The starting design was an 88-residue minibinder set against the β-sheet surface of a C2 domain-containing protein from Pancrustacea. All structures and outcomes described here were predicted by computation, and none was measured in an experiment.

Target sequence: MDQHHHPGEVQLQVCYDKQAHILYVIVKRARNLRTYQGIPPDPLIKVYLLPGRVMGNQRQTRYFSKTCDPEWNTTMVYENVSPEELSTRYLEVTAWNYDVYNRNHSLGGVLLNLADPSVVDEEAHWYPLQDNPMLQASLNSHDSGIS

Starting binder sequence: QTFREKREKFYARYGEKYPSAKRLLLAFLRAIAEEGEEGGEEEEEEGEGGYNIILSSEQLERLFNMNEAEMEALFQRALRIYERLRRR

Computed backbone of the complex, before any changes:
């Protein structure tokens, strides 16, 4: 009996340099990404440092062709992030199947609270990707006054 | 050797020589990132966003494994880049 319980996982390493006010987001790899119509995806990762969906807060990896287990090993650098600011911010990490006709399909995502010391701990961690619309709703409706 | 240890060694090695280890490391990260992108004529155009620094693992390994002569050369480039970007 085949058991397929997750849309895949992404490995991230989040590091904060308090002296330099630099946040490092290391997008290492993913595994067990979903196939689309039986075909392995062309996966890439987009990262947003939220709140604020502006280009300065967005980073993106390259894509790889036809793999469910890509390795990007790409370090994204956000400067001028004070410790006080860090505790109010979130990291939105989404995986996408690249489509040359601009119809990228979501492979899931994860939302990380940068106030959480188990997230910002300099260690690589695997995070399950989720298709849940609640990921976006959580960003917009939490008690932080964001709507 | 962990990434935190590499950064701490960087600060220990260069922090006494230069007035701001914070500013120094950032300028080095920018200089390394720009080397990877300067295959052609790269002119910094006025843009709407800040500088988006994205590094490969190879670029980081270069930065943290450079000898002192290489680092001094990169430092001079990093200072020039920092001065240029500060004026925007």

The binder's first two helices lay across target residues Cys15, Ile22 and Tyr24. Binder Arg7 formed salt bridges with target Asp17 and Glu122, and binder Arg30 with target Glu79. A short binder strand and the start of helix 3 made backbone hydrogen bonds to target Val77, Thr75 and Asn73. Each step made replacements in the best binder so far, termed the baseline.

Step 1, Ile54→Leu with Leu55→Ile, scored below the starting design. On the binder strand, Leu54 still touched target Arg59 and also reached Thr74 and Met76, while Ile55 kept the backbone bond to target Thr75. Binder Asn52, however, lost its hydrogen bond to the backbone of target Met55. The altered branching may have disturbed the local fit.

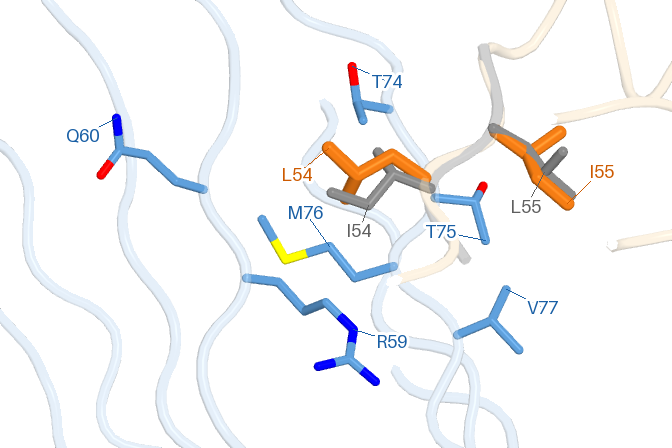
Ile54→Leu and Leu55→Ile near target Arg59, Thr74, Thr75 and Met76, with old side chains gray, new ones orange and target residues blue. Throughout, dashed lines are the polar contacts of just the one model drawn; the text goes by what most predictions agree on, which may be fewer bonds.

Step 2, Leu25→Met with Ser57→Gln, was predicted to improve binding. In helix 2, Leu25 had only grazed target Tyr24, whereas the flexible methionine rested against target Ile22. Gln57 kept the backbone bond to target Asn73 and added packing against it, and binder Tyr11 gained contact with target Gln19. Either longer side chain could have helped, and both entered the baseline.

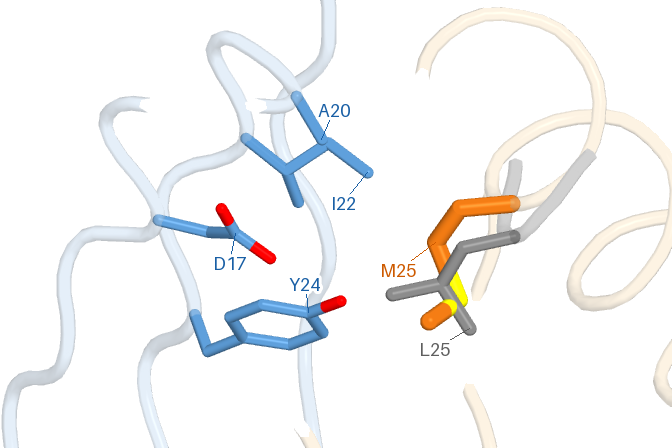
Leu25→Met beside target Asp17, Ala20, Ile22 and Tyr24.

Step 3 introduced Leu26→Lys and Leu29→Lys, and the predicted effect was strongly negative. These helix 2 leucines had covered target Ile22, Glu79 and Tyr24, and the variant could not be placed reliably. Two charged groups were probably poorly suited to this largely nonpolar patch.

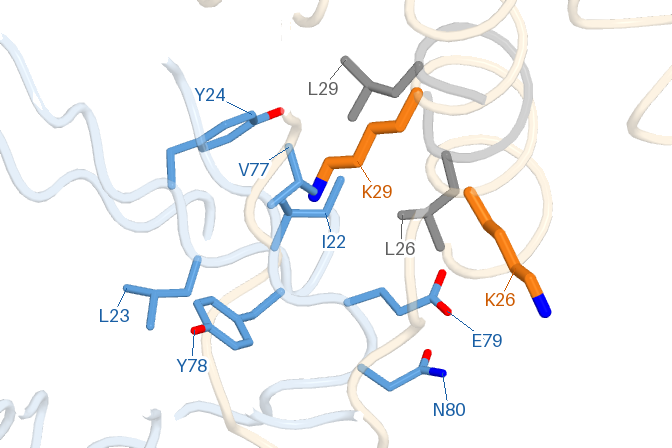
Leu26→Lys and Leu29→Lys, superimposed on the earlier pose, near target Ile22, Tyr24 and Glu79.

With Phe3→Val and Ile54→Gln, the step 4 design was predicted to bind worse. In helix 1, Phe3 had spanned target Cys15 and Tyr24, but valine reached only Cys15. Gln54 left target Arg59 for Thr74 and Met76. Binder Arg7 and Leu60 also lost their packing on target Tyr24 and Thr75, respectively, suggesting a looser fit in both regions.

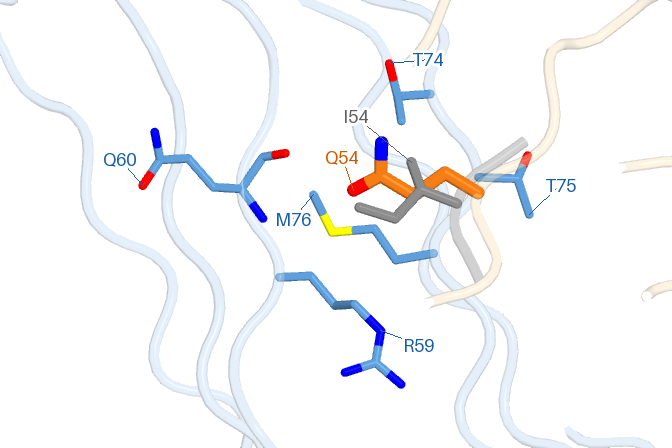
Ile54→Gln near target Arg59, Thr74 and Met76.

Step 5, Arg4→Ile with Tyr11→Phe, scored far below the baseline. In helix 1, Arg4 had lain against target Glu122, and Tyr11 had hydrogen-bonded to target Asp17. No dependable pose emerged, perhaps because removing both the charge and the hydroxyl left these acidic residues less well matched.

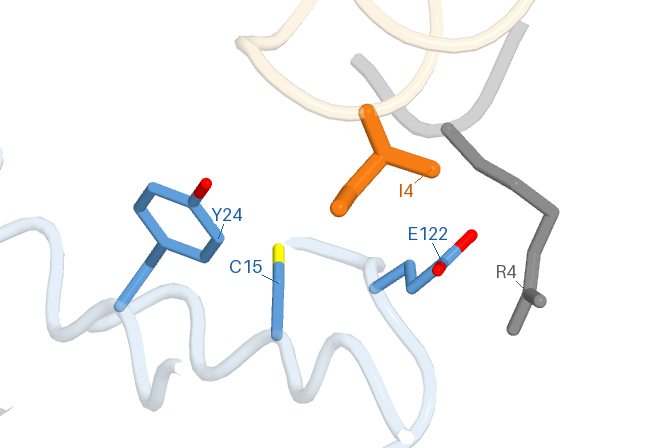
Arg4→Ile with target Cys15, Tyr24 and Glu122.

In step 6, Gln76→Glu and Arg77→Lys left predicted binding essentially unchanged. Neither helix 4 position made a lasting target contact before or after, consistent with the neutral result. The baseline was retained.

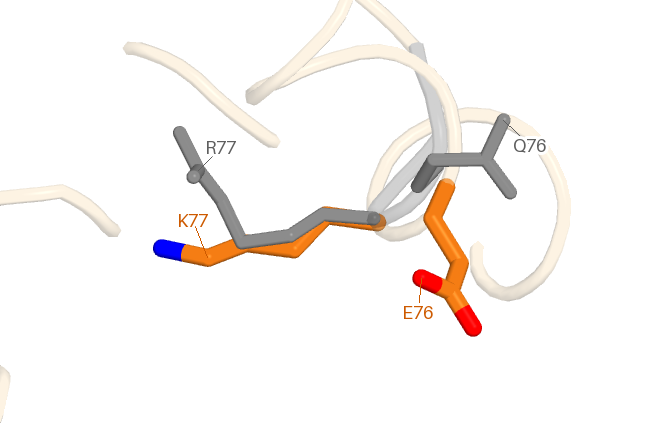
Gln76→Glu and Arg77→Lys, with no target residue near enough to draw.

Step 7, Leu26→Glu with Ile54→Val, scored about level with the baseline. Glu26 lost contact with target Glu79 but still lay on Ile22, presumably through its aliphatic portion. Val54, β-branched like isoleucine, preserved the contact with target Arg59. Neither replacement was carried forward.

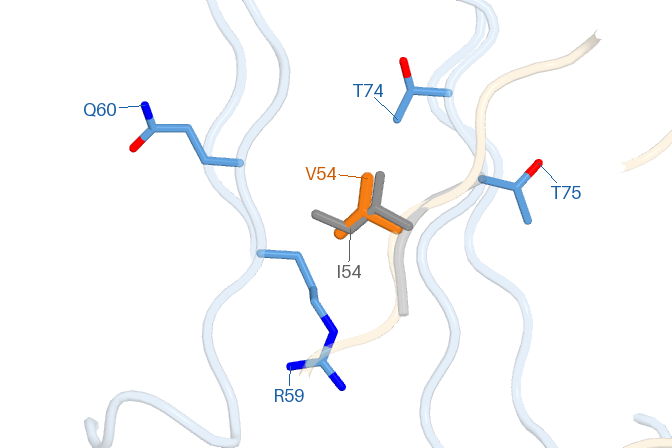
Ile54→Val beside target Arg59, Gln60, Thr74 and Thr75.

Step 8 paired Met25→Val with Ile54→Trp and was predicted to impair binding severely. Val25 gave up target Ile22 and only brushed Tyr24, while Trp54 met target Thr74 instead of Arg59. The indole may have been too bulky for the original site, although the shorter residue at position 25 could also have contributed.

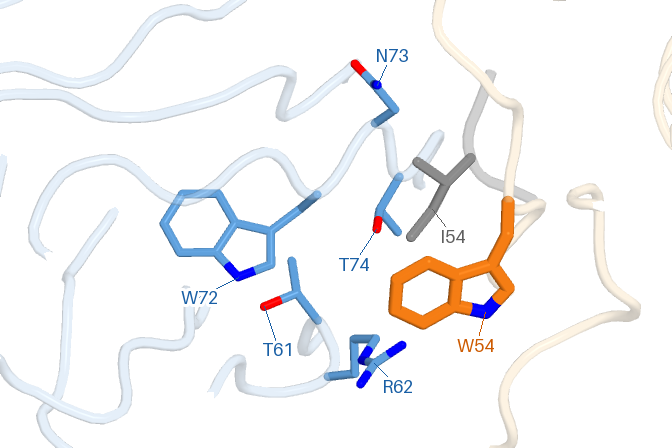
Ile54→Trp near target Trp72, Asn73 and Thr74, with the old binder superimposed on the new pose.

For Phe3→Gln and Arg4→Ile, in step 9, the predicted effect was negative. Gln3 touched target Cys15 but not Tyr24, and Ile4 remained against target Glu122 without offering a complementary charge. These losses apparently outweighed new contacts from binder Arg7 to the backbone of target Tyr16 and from binder Leu29 to target Ile22.

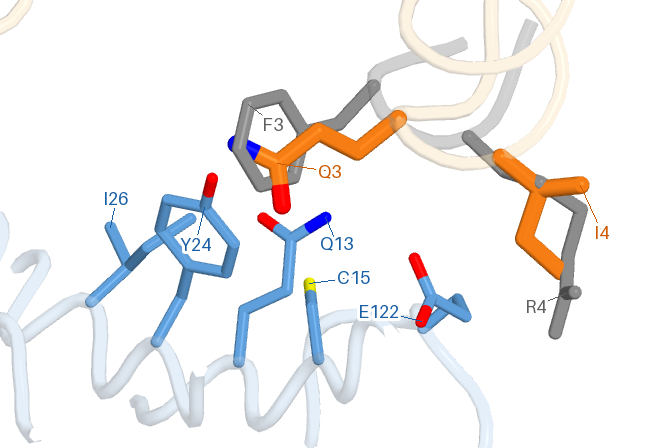
Phe3→Gln and Arg4→Ile near target Cys15, Tyr24 and Glu122.

The step 10 design, carrying Lys22→Ile and Ser56→Gly, was predicted to bind worse. In the baseline, Lys22 of helix 2 touched target Ala20 and hydrogen-bonded to His21; isoleucine lay against target Gln19 and Ala20 instead. Position 56 remained marginal to target Asn73, to which binder Gln57 gained a hydrogen bond. Glycine may have loosened the strand, or isoleucine may have suited the partly polar target loop poorly.

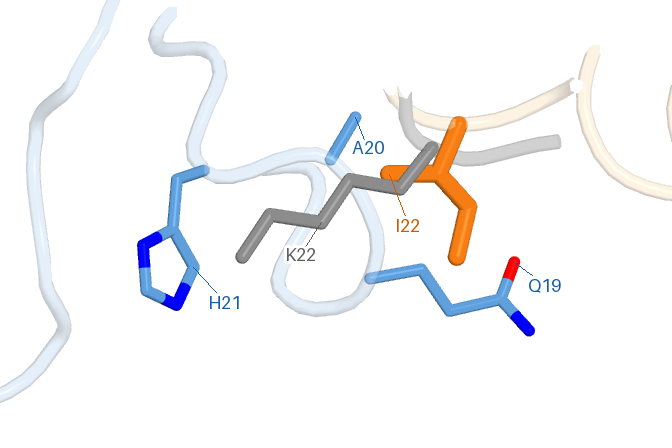
Lys22→Ile beside target Gln19, Ala20 and His21.

Step 11, Tyr11→Val with Leu55→Thr, had a strongly negative predicted effect. Tyr11 had engaged target Asp17 and Gln19, and Leu55 had paired with target Thr75, but the variant's placement was uncertain. Valine lacked the hydroxyl needed for the Asp17 bond, a plausible cause that could not be separated from the effect of threonine.

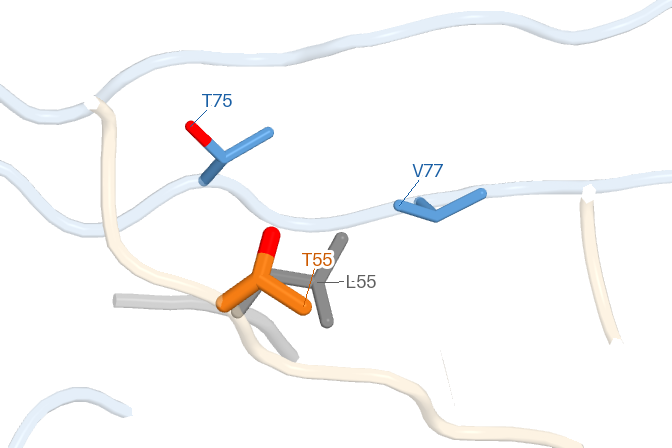
Leu55→Thr with target Thr75 and Val77.

In step 12, Phe3→Asn and Leu60→Gln were predicted to impair binding. The small, polar Asn3 lost target Tyr24 and made only glancing contacts with Cys15 and its neighbours. In helix 3, Gln60 exchanged packing against target Thr75 for a hydrogen bond, which apparently did not make up for the lost nonpolar contact.

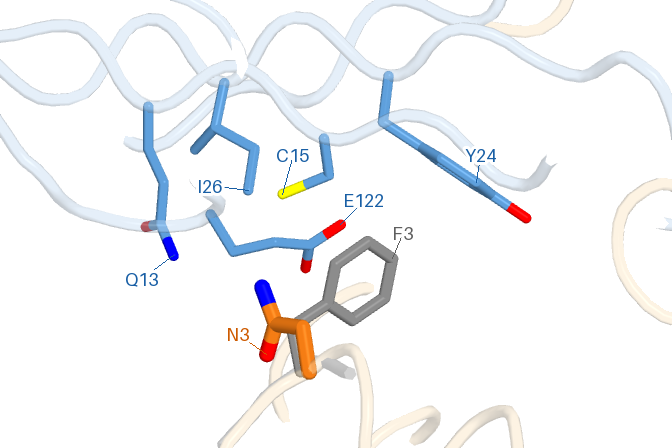
Phe3→Asn near target Gln13, Cys15, Tyr24 and Ile26.

Step 13 combined Arg4→Met with Leu55→Lys and scored far below the baseline. Met4 stayed against target Glu122, but Lys55 lost the backbone bond to target Thr75. The binder shifted, and its Asn52 left target Arg59 for Gln60 and Thr74. A charged side chain at position 55 may have disrupted the strand pairing.

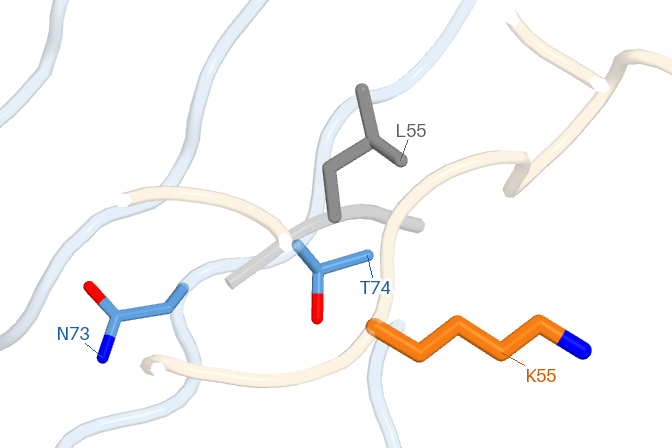
Leu55→Lys near target Asn73 and Thr74, with the old binder superimposed on the new pose.

With Lys22→Gln and Met71→Gln, the step 14 design was predicted to bind better. Gln22 lay against target Gln19 and Ala20, giving up the bond to His21, while position 71 in helix 4 had no persistent target contact in either form. Binder Tyr11 and Met25 lost their packing on target Gln19 and Ile22, respectively. The contacts therefore did not explain the gain. Both replacements entered the baseline.

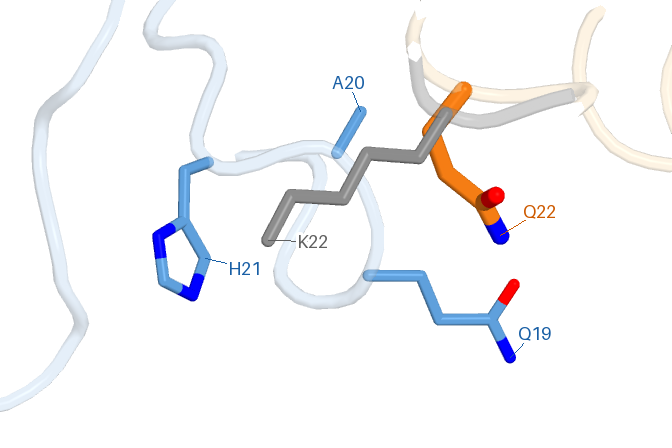
Lys22→Gln beside target Gln19, Ala20 and His21.

Step 15, Gln22→Leu with Asn52→Asp, was predicted to impair binding greatly. Leu22 no longer held target Gln19 and Ala20. In the loop before the binder strand, Asp52 formed a salt bridge with target Arg59 but lost the bond to the backbone of target Met55, possibly because it lacked asparagine's amide donor. The pose moved, and binder Leu26 came off target Ile22.

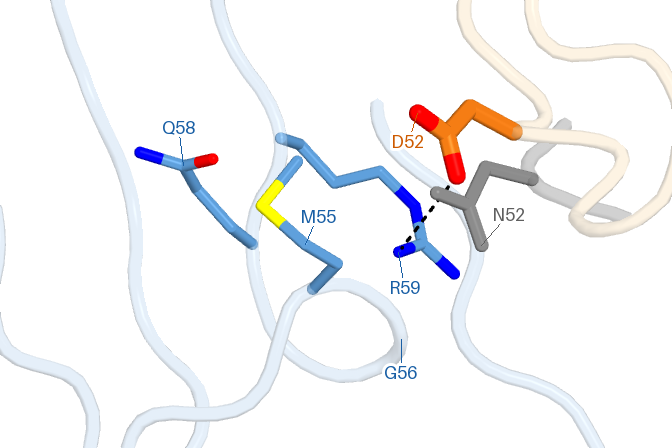
Asn52→Asp near target Met55, Gly56, Gln58 and Arg59.

Step 16, Arg4→Tyr with Leu55→Ile, scored below the baseline. Tyr4 scarcely reached target Glu122. Ile55 kept its backbone bond to target Thr75, but binder Leu60 lost contact with that residue, while binder Gln57 gained a hydrogen bond to target Asn73. The missing charge, the altered branching or both may have been responsible.

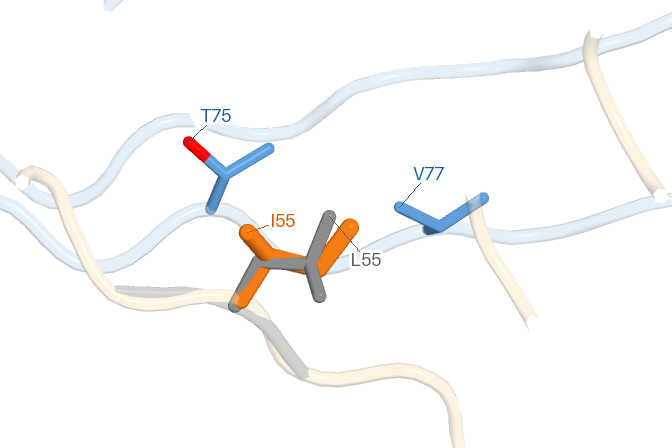
Leu55→Ile with target Thr75 and Val77.

The best design overall was that of step 14, which carried Lys22→Gln, Leu25→Met, Ser57→Gln and Met71→Gln. It scored far above the starting design, and its interface was predicted with confidence.

Final binder sequence: QTFREKREKFYARYGEKYPSAQRLMLAFLRAIAEEGEEGGEEEEEEGEGGYNIILSQEQLERLFNMNEAEQEALFQRALRIYERLRRR

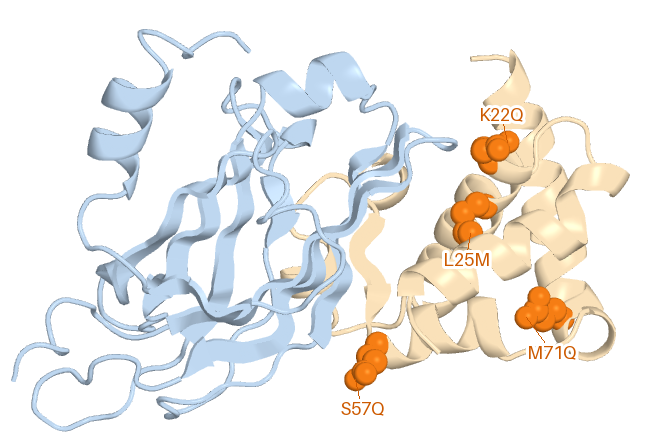
The whole final complex, with the target pale blue, the binder pale orange and side chains differing from the start as orange spheres.

Because replacements were always paired, preferences at single positions remained inferences. On the binder helices, the predictions favored aromatic Phe3 over target Cys15 and Tyr24, and aliphatic contact from positions 26 and 29 with target Ile22 and Tyr24. They also favored complementary partners for the target's acids: binder Arg4 and Arg7 for Glu122, Arg7 and Tyr11 for Asp17, and Arg30 for Glu79, although Arg7 and Arg30 were never varied. In and around the binder strand, they favored intact backbone pairing through positions 53, 55 and 57, an amide at 52, isoleucine or valine at 54, and leucine at 55 and 60. Gln22, Met25 and Gln57 accompanied the predicted gains. The predictions disfavored designs with smaller residues at binder position 3, an uncharged residue at 4, no hydroxyl at 11, aliphatic residues at 22, lysines at 26 and 29 or at 55, or tryptophan at 54, even where new contacts formed.